Fitting a nanobody to a charged helical face of a bacterial toxin

Lysine and arginine pose a double problem for a binder. Their charged tips need water or a polar partner, while their long hydrocarbon stems can pack against greasy side chains. The site here, on a toxin from Alphaproteobacteria, was a mostly helical surface with a cluster of such residues beside an acidic stretch, and the binder was a 120-residue nanobody. None of these nanobodies was made or assayed, so every structure and binding effect is a prediction.

The toxin sequence: MKSIKYARQANADLEDITDYTARTWGAQQAKKYIREIRAQVASIANGDAVYQPLQVARSGMFKCRVNRHLVIFEQTNDEIRIIRILHEAMDVPRQITS

The starting nanobody: QVQLQESGGGLVQAGGSLRLSCAASGSIDGILEDDWDRQAPGKQRELVATIFGSGKTIYADSVKGRFTISRDNAKNTVYLQMNSLKPEDTAVYYCNAFVEGSRNKLYDYWGQGTQVTVSS

Co-folded model of the target and the binder:
């Protein structure tokens, strides 16, 4: 069981997703979706999620899908660090290396 | 366990204002979001407003520009300022806290609700 830390940019990504979802599908759907993302992050930290290595230069990073988004994270024995939460259509390597 | 208690509801004329409060009992670490939801008779519970730990807020379209959610961290209390009230705002209002506890467990705490009635 690992502790969870969100990078500043990952928190900003969550807020952007929430804002976009609320504008597009309403506030109730936004609440539901952000809670789904947070539940998946908890599942990653608890060893209950399926995820894949993220192929970037010099990276021990991973990706885990939740609906139309990818949770991008690093992990150690004791911690996961959420780096970004990106829409599946984004160019993930460009978003991370920028 | 954490308990949430709403207050500030009541009867108000259309065009009036009310301020709801949601006080948390006990120590809450790991608050992710605080919400106000409402449920009118015969309708499903709907989200009214959310405030994140950062202070960012979102609102249902039906209340934008009229309602303001805020949080006083020193008092561990969330507020909903409701202005320009309409009869359609009549409902039981619930506060809700979404919390990450120890071992990454997620908890969803609800208050018991406070009645808001807006007369024409």
């Amino acid at each position: 069981m690992k502790s969870i830390k969100y990078a500043r940019q990952a928190n900003a990504d969550l807020e952007d997703i929430t804002d976009y979802t609320a504008r597009t599908w309403g506030a109730q759907q936004a609440k539901k979706y952000i809670r789904e993302i947070r539940a998946q992050v908890a599942s990653i930290a608890n060893g209950d999620a399926v995820y894949q290595p993220l192929q970037v230069a010099r990276s021990g990073m991973f990706k885990c899908r939740v609906n139309r988004h990818l949770v991008i994270f690093e992990q150690t024995n004791d911690e996961i660090r959420i780096i970004r939460i990106l829409h599946e259509a984004m160019d993930v390597p460009r978003q991370i290396t920028s | 366990q954490v308990q949430l208690q709403e207050s500030g509801g009541g009867l108000v004329q259309a065009g009036g204002s009310l301020r709801l409060s949601c006080a948390a009992s006990g120590s809450i670490d790991g608050i992710l979001e605080d919400d106000w939801d409402r449920q009118a008779p015969g309708k499903q519970r709907e989200l009214v407003a959310t405030i994140f730990g950062s202070g960012k807020t979102i609102y249902a379209d039906s209340v934008k520009g009229r309602f303001t959610i805020s949080r006083d961290n020193a008092k561990n209390t969330v507020y909903l300022q409701m202005n320009s009230l309409k009869p359609e705002d009549t409902a039981v209002y619930y506060c809700n806290a979404f919390v990450e506890g120890s071992r990454n467990k997620l908890y969803d705490y609800w208050g018991q609700g406070t009645q808001v009635t807006v007369s024409s």

Numbering runs sequentially along each chain, not by an antibody scheme. At the start, the nanobody's CDR1 and CDR3 loops met the toxin's basic cluster of Lys31, Arg35 and Arg38. CDR2 lay against the toxin's Glu15 and Thr18, and the CDR3 tip reached its N-terminus. Each step mutated the working design, the best so far, and was compared with it.

The first step, D108W in CDR3, left predicted binding about the same. Asp108 had formed a salt bridge with the toxin's Arg35, and tryptophan packed against that arginine instead. Packing may have compensated for the lost charge pair, but the working design kept its aspartate.

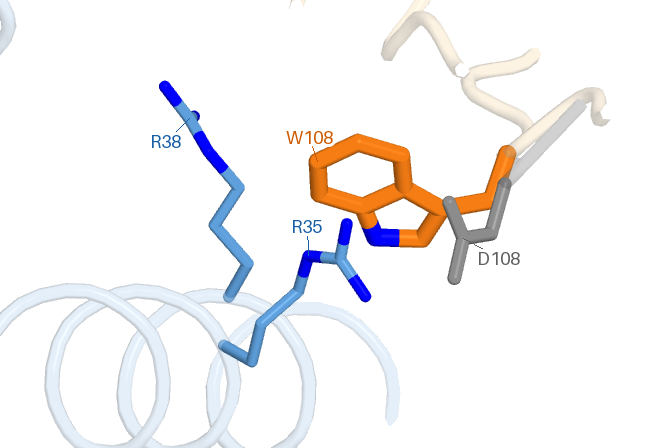
D108W near the toxin's Arg35 and Arg38, with the old side chain gray, the new one orange and toxin residues blue. Here and below, any dashes link polar atoms that lie close in one sampled model; the text counts only contacts that most of the models share.

F98Y, also in CDR3, made no real difference to the prediction and was set aside. Tyrosine lay against the toxin's Arg35 and Arg38 just as Phe98 had, and its hydroxyl found no hydrogen-bond partner on the toxin.

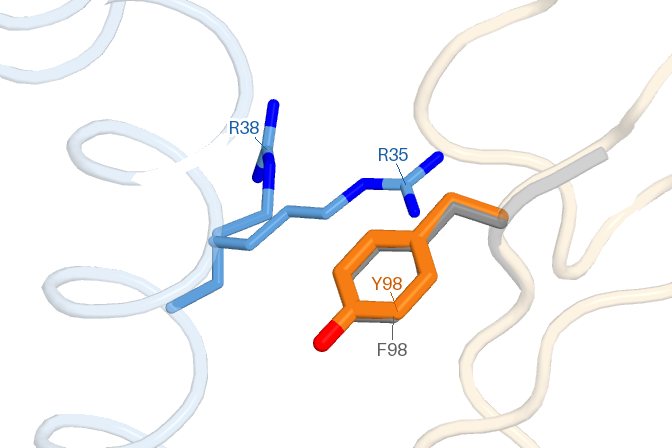
F98Y with the toxin's Arg35 and Arg38.

F98I gave a far poorer predicted binder. Isoleucine still touched the toxin's Arg35 but not Arg38, and the nanobody's Phe52 lost its packing on the toxin's Ile34. A flat ring probably spans the arginines in a way that a short, branched side chain cannot.

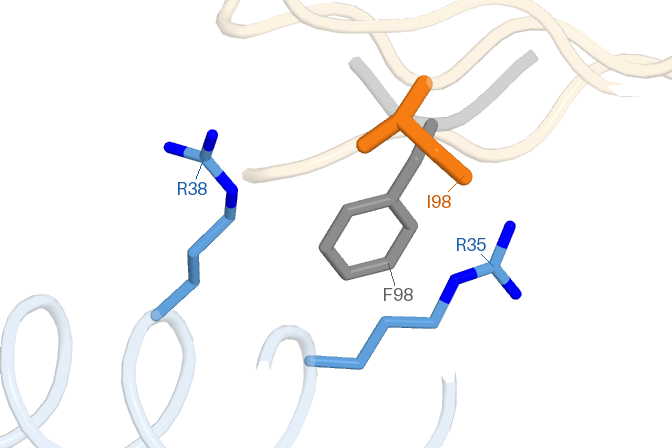
F98I beside the toxin's Arg35 and Arg38.

L32A in CDR1 and S54T in CDR2, made together, came out behind in the prediction. Ala32 still touched the toxin's Arg38, as leucine had, while Thr54 kept the serine's hydrogen bond to the toxin's Glu15 and added packing on Asn11. Alanine's smaller surface may have been the cost, but the mutations could not be separated.

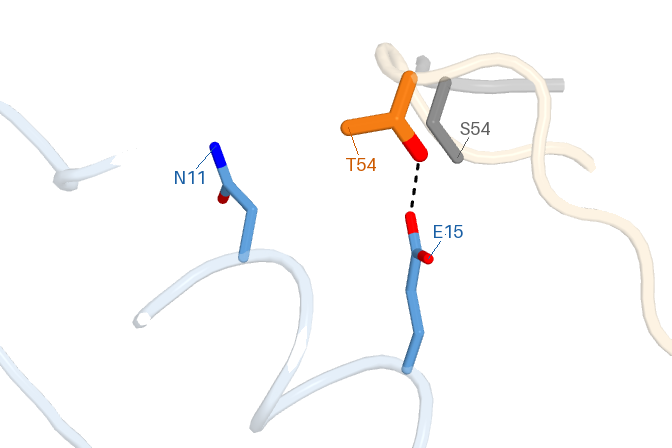
S54T with the toxin's Asn11 and Glu15.

With S54L, predicted binding was essentially unchanged, so serine stayed. Leucine gave up the hydrogen bond to the toxin's Glu15 and packed on Glu15 and Asn11, apparently an even trade.

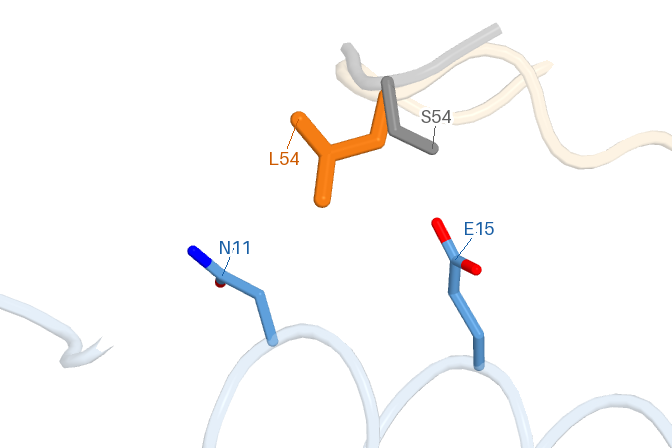
S54L next to the toxin's Asn11 and Glu15.

The next step paired I28V in CDR1 with I58V in CDR2, and the modelled interaction got stronger. Position 28 had no lasting contact with the toxin before or after. Ile58 had grazed the toxin's Thr18, and Val58 brushed Thr18, Asp19 and Ala22. Such light contacts hardly explain the gain, and neither mutation can take the credit alone. Both valines entered the working design.

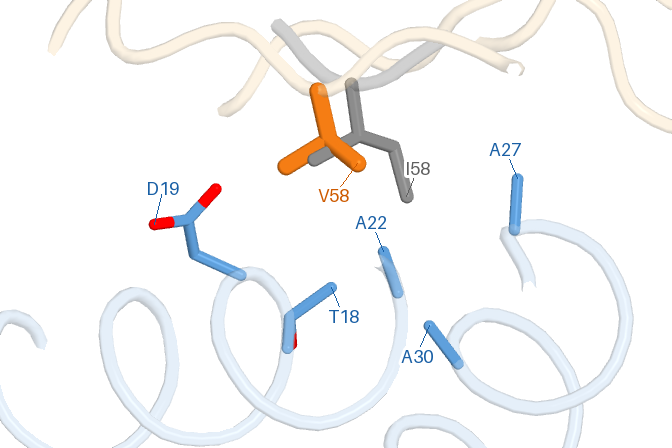
I58V among the toxin's Thr18, Asp19, Ala22, Ala27 and Ala30.

F98Y was tried again on this background, where it reduced predicted binding. The ring still packed on the toxin's Arg35 and Arg38, although the nanobody's Lys56 stopped packing on the toxin's Asp19. The local contacts offered no explanation, but a mutation that is neutral in one design evidently need not be in another.

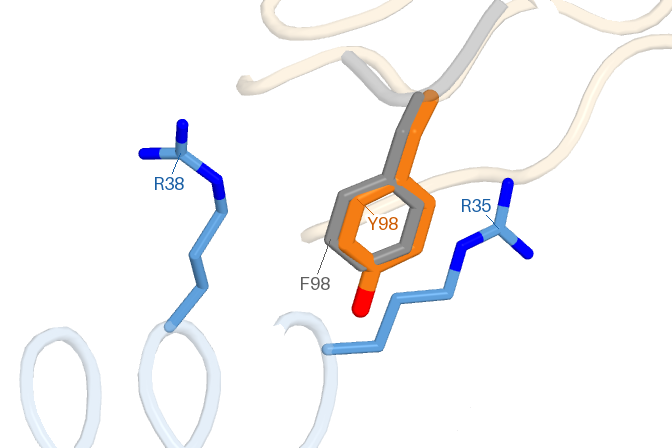
F98Y against the toxin's Arg35 and Arg38.

V58L made a poorer predicted binder. Leucine settled on the toxin's Thr18 in place of valine's scattered light touches, while the nanobody's Phe52 and Lys56 lost their packing on the toxin's Glu15. The longer side chain may have nudged CDR2 out of position.

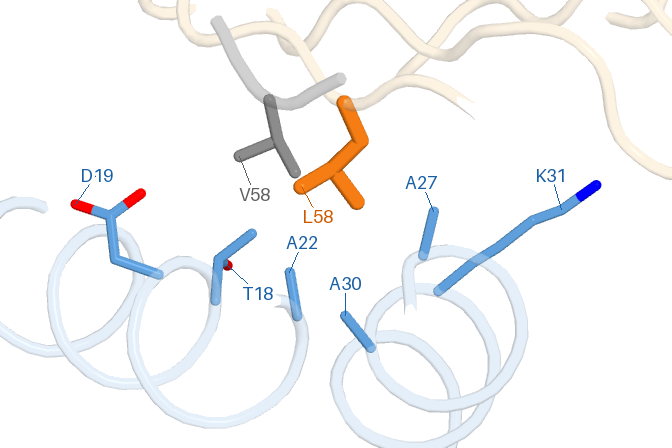
V58L near the toxin's Thr18, Asp19, Ala22 and Ala27.

The modelled interaction also weakened with F98L. Like isoleucine, leucine kept the toxin's Arg35 but let go of Arg38, and the nanobody's Phe52 again parted from the toxin's Ile34. Hydrophobicity alone did not seem enough to replace the ring.

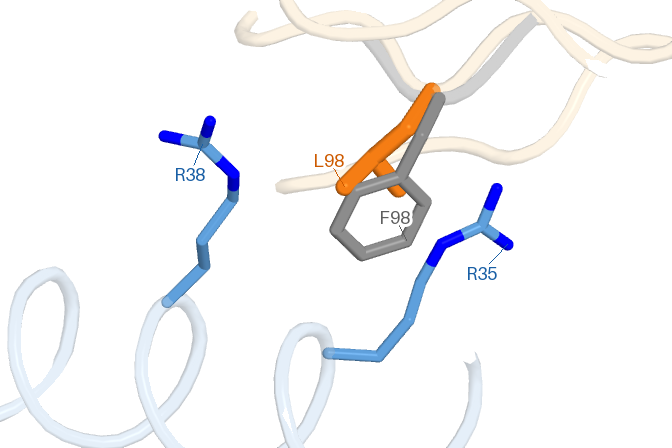
F98L with the toxin's Arg35 and Arg38.

N96R and N104P, both in CDR3, together came out behind in the prediction. Asn96 had hydrogen-bonded to the toxin's Lys31 and Arg35, and arginine put a positive charge beside them. Asn104 had hydrogen-bonded to the toxin's Lys2 backbone and Asn46, whereas proline, which has no hydrogen to donate, only packed on Met1 and Ala42. The nanobody also shifted on the toxin. Repulsion, the missing hydrogen bonds or both could have been responsible.

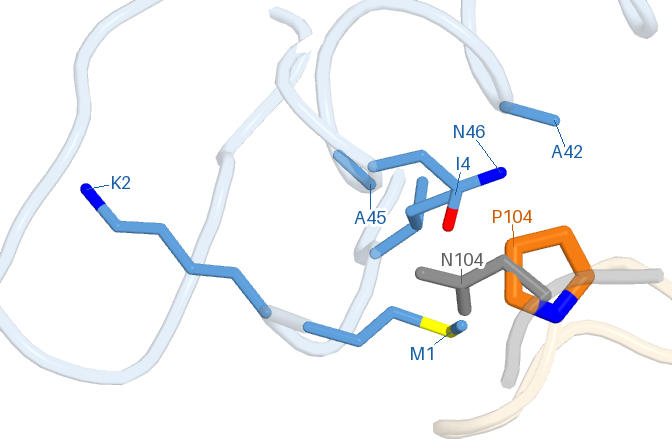
N104P among the toxin's Met1, Lys2, Ile4, Ala42, Ala45 and Asn46.

L106W in CDR3 reduced predicted binding sharply. Tryptophan kept the leucine's packing on the toxin's Arg38 and Ala39 and added Ala42. In the nanobody framework, however, Asp37 lost its salt bridge to the toxin's Lys31, and Leu47 its backbone hydrogen bond to the toxin's Gln28. The bulky indole may have gained local contact by levering other parts of the interface apart.

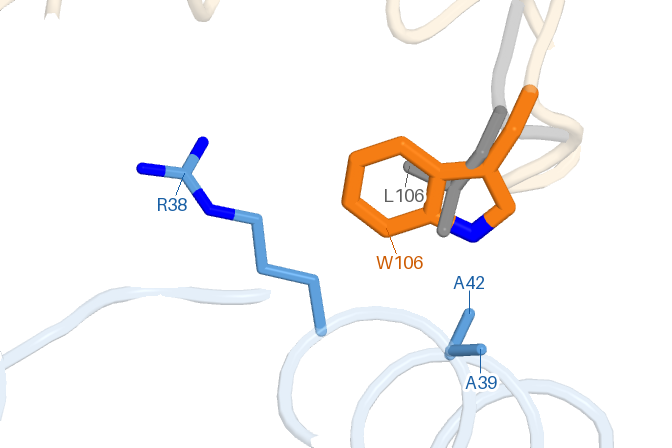
L106W against the toxin's Arg38, Ala39 and Ala42.

Combining N96D with F98M gave a much poorer predicted binder. Asp96 turned the asparagine's hydrogen bonds with the toxin's Lys31 and Arg35 into salt bridges, and Met98 still reached Arg35 and Arg38, so these contacts did not explain the drop. Losing the ring may have hurt, as might crowding another acid near the nanobody's Asp35 and Asp37, but neither mutation was tried alone.

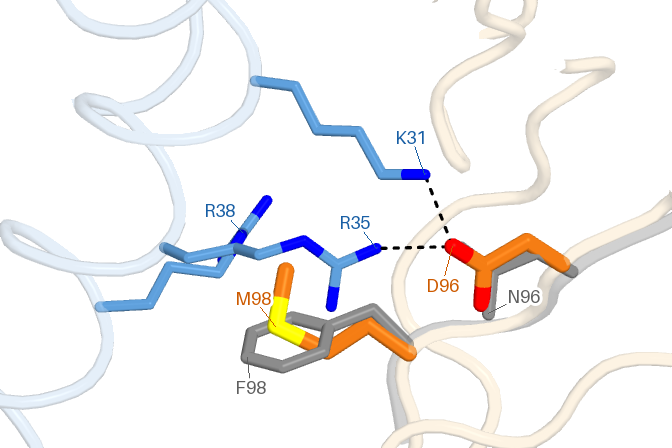
N96D and F98M with the toxin's Lys31, Arg35 and Arg38.

D108K came out far behind in the prediction. The salt bridge to the toxin's Arg35 gave way to a positive charge close to both Arg35 and Lys31. Since neutral tryptophan had been tolerated here earlier, repulsion was a likelier cause than the loss of the bridge.

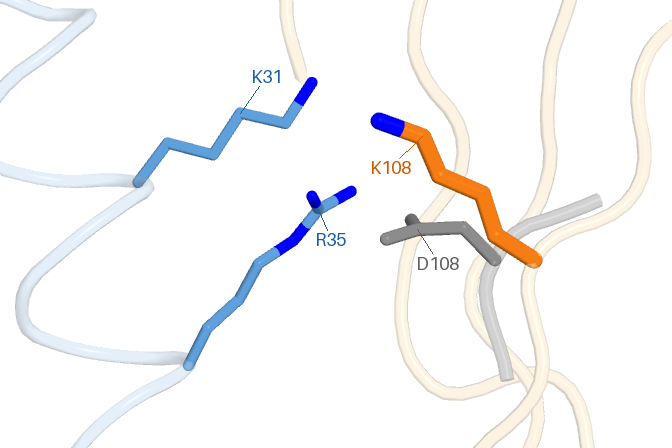
D108K near the toxin's Lys31 and Arg35.

S54Y improved predicted binding and joined the working design. Where serine had hydrogen-bonded to the toxin's Glu15, tyrosine packed along Asn11, Leu14 and Glu15 and hydrogen-bonded to Thr18. Meanwhile, the nanobody's Glu33 moved its salt bridge from the toxin's Arg38 to Arg35, and its Asp37 lost the bridge to Lys31. Leucine had only broken even at position 54, so tyrosine's advantage probably lay in its longer reach and its hydroxyl.

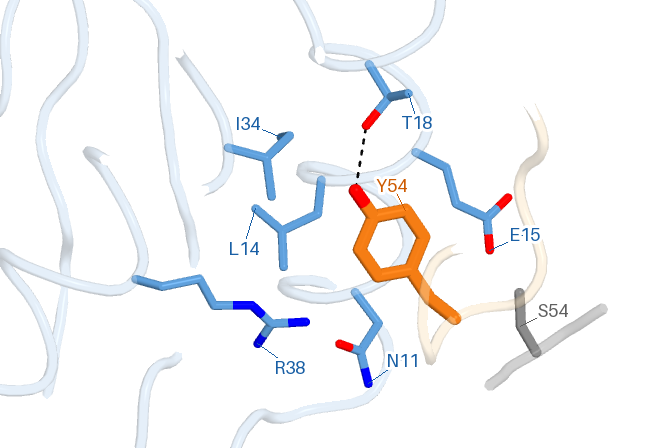
S54Y with the toxin's Asn11, Leu14, Glu15, Thr18, Ile34 and Arg38.

The modelled interaction got weaker with L32I. Isoleucine packed on the toxin's Arg38 as leucine had, but the nanobody's Phe98 lost its hold on that arginine. Moving the branch closer to the backbone may have disturbed the shared packing.

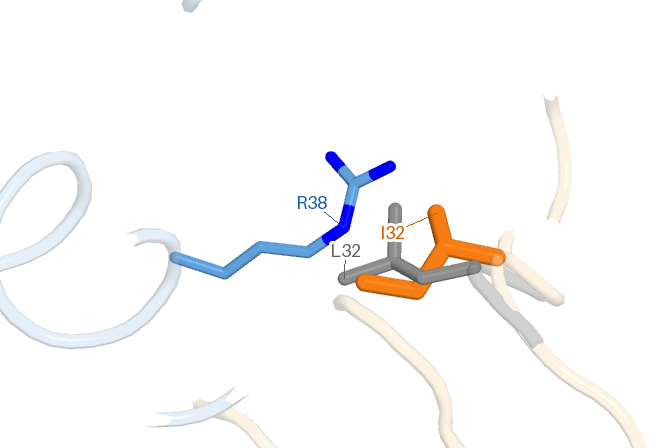
L32I beside the toxin's Arg38.

D35E in CDR1 left predicted binding roughly level and was not kept. Asp35 had formed salt bridges with the toxin's Lys31 and Arg35, and the longer glutamate held only Lys31. The nanobody's Glu33 and Asp108 still paired with Arg35, which perhaps cushioned the loss.

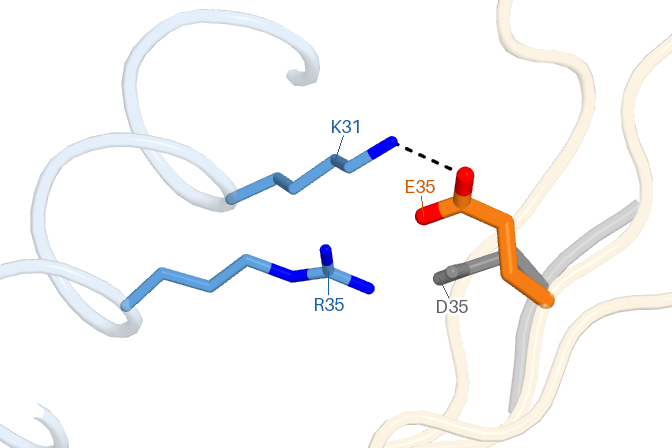
D35E with the toxin's Lys31 and Arg35.

K56Y in CDR2 was a poorer predicted binder. Lys56 had packed on the toxin's Thr18 and Asp19 and formed a salt bridge with Asp19. Tyrosine extended the packing to Glu15 but offered Asp19 only a hydrogen bond. This acidic stretch seemed to value a positive charge over extra surface.

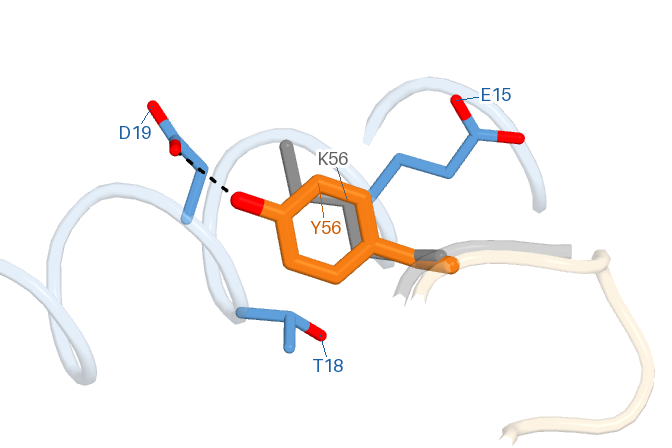
K56Y along the toxin's Glu15, Thr18 and Asp19.

G53D, also in CDR2, came out ahead in the prediction and was carried forward. Glycine had made no lasting contact, whereas aspartate formed a salt bridge with the toxin's Arg38. That arginine had lost its pairing with the nanobody's Glu33 when Tyr54 arrived, so the new acid plausibly filled a vacancy.

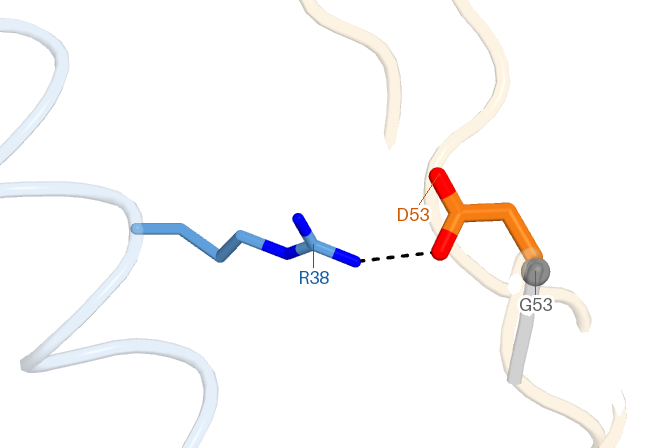
G53D next to the toxin's Arg38.

The best design overall carried I28V, G53D, S54Y and I58V. It was a far better predicted binder than the starting nanobody, and its interface was modelled with confidence.

The final nanobody: QVQLQESGGGLVQAGGSLRLSCAASGSVDGILEDDWDRQAPGKQRELVATIFDYGKTVYADSVKGRFTISRDNAKNTVYLQMNSLKPEDTAVYYCNAFVEGSRNKLYDYWGQGTQVTVSS

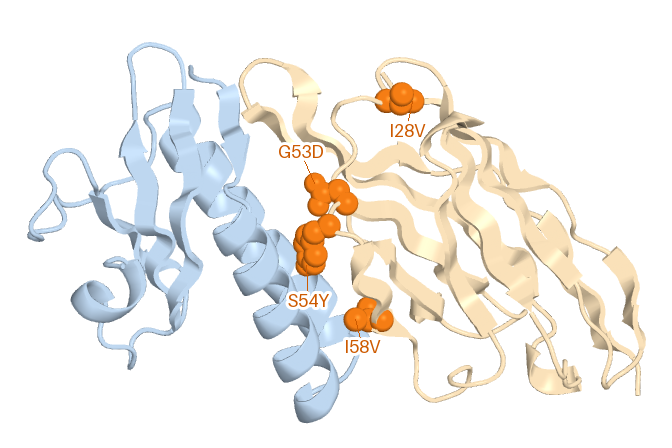
The final complex, with the toxin pale blue, the nanobody pale orange and side chains that differ from the start as orange spheres.

For the toxin's basic cluster, the predictions favor acids at the charged tips and close packing along the stems. On the nanobody, that meant Glu33, Asp35 and Asp108 for the toxin's Arg35, with Asp35 also holding Lys31, and Asp53 for Arg38. Nanobody position 98 did best with phenylalanine across the arginines, flanked by leucines at 32 and 106. On the toxin's acidic helix, the predictions favor a hydrogen-bonding aromatic at nanobody position 54, a lysine at 56 facing the toxin's Asp19 and, tentatively, a small valine at 58. The nanobody's Phe52, Leu47, Asn96 and Asn104 completed the interface, though none was mutated alone.

The predictions argue against positive charge facing the toxin's Lys31 and Arg35, aliphatic replacements for the ring at nanobody position 98, tryptophan at 106, and the loss of the charge at 56. Added contact helped the modelled interaction only in some places, so a larger side chain is best judged by what happens across the whole interface.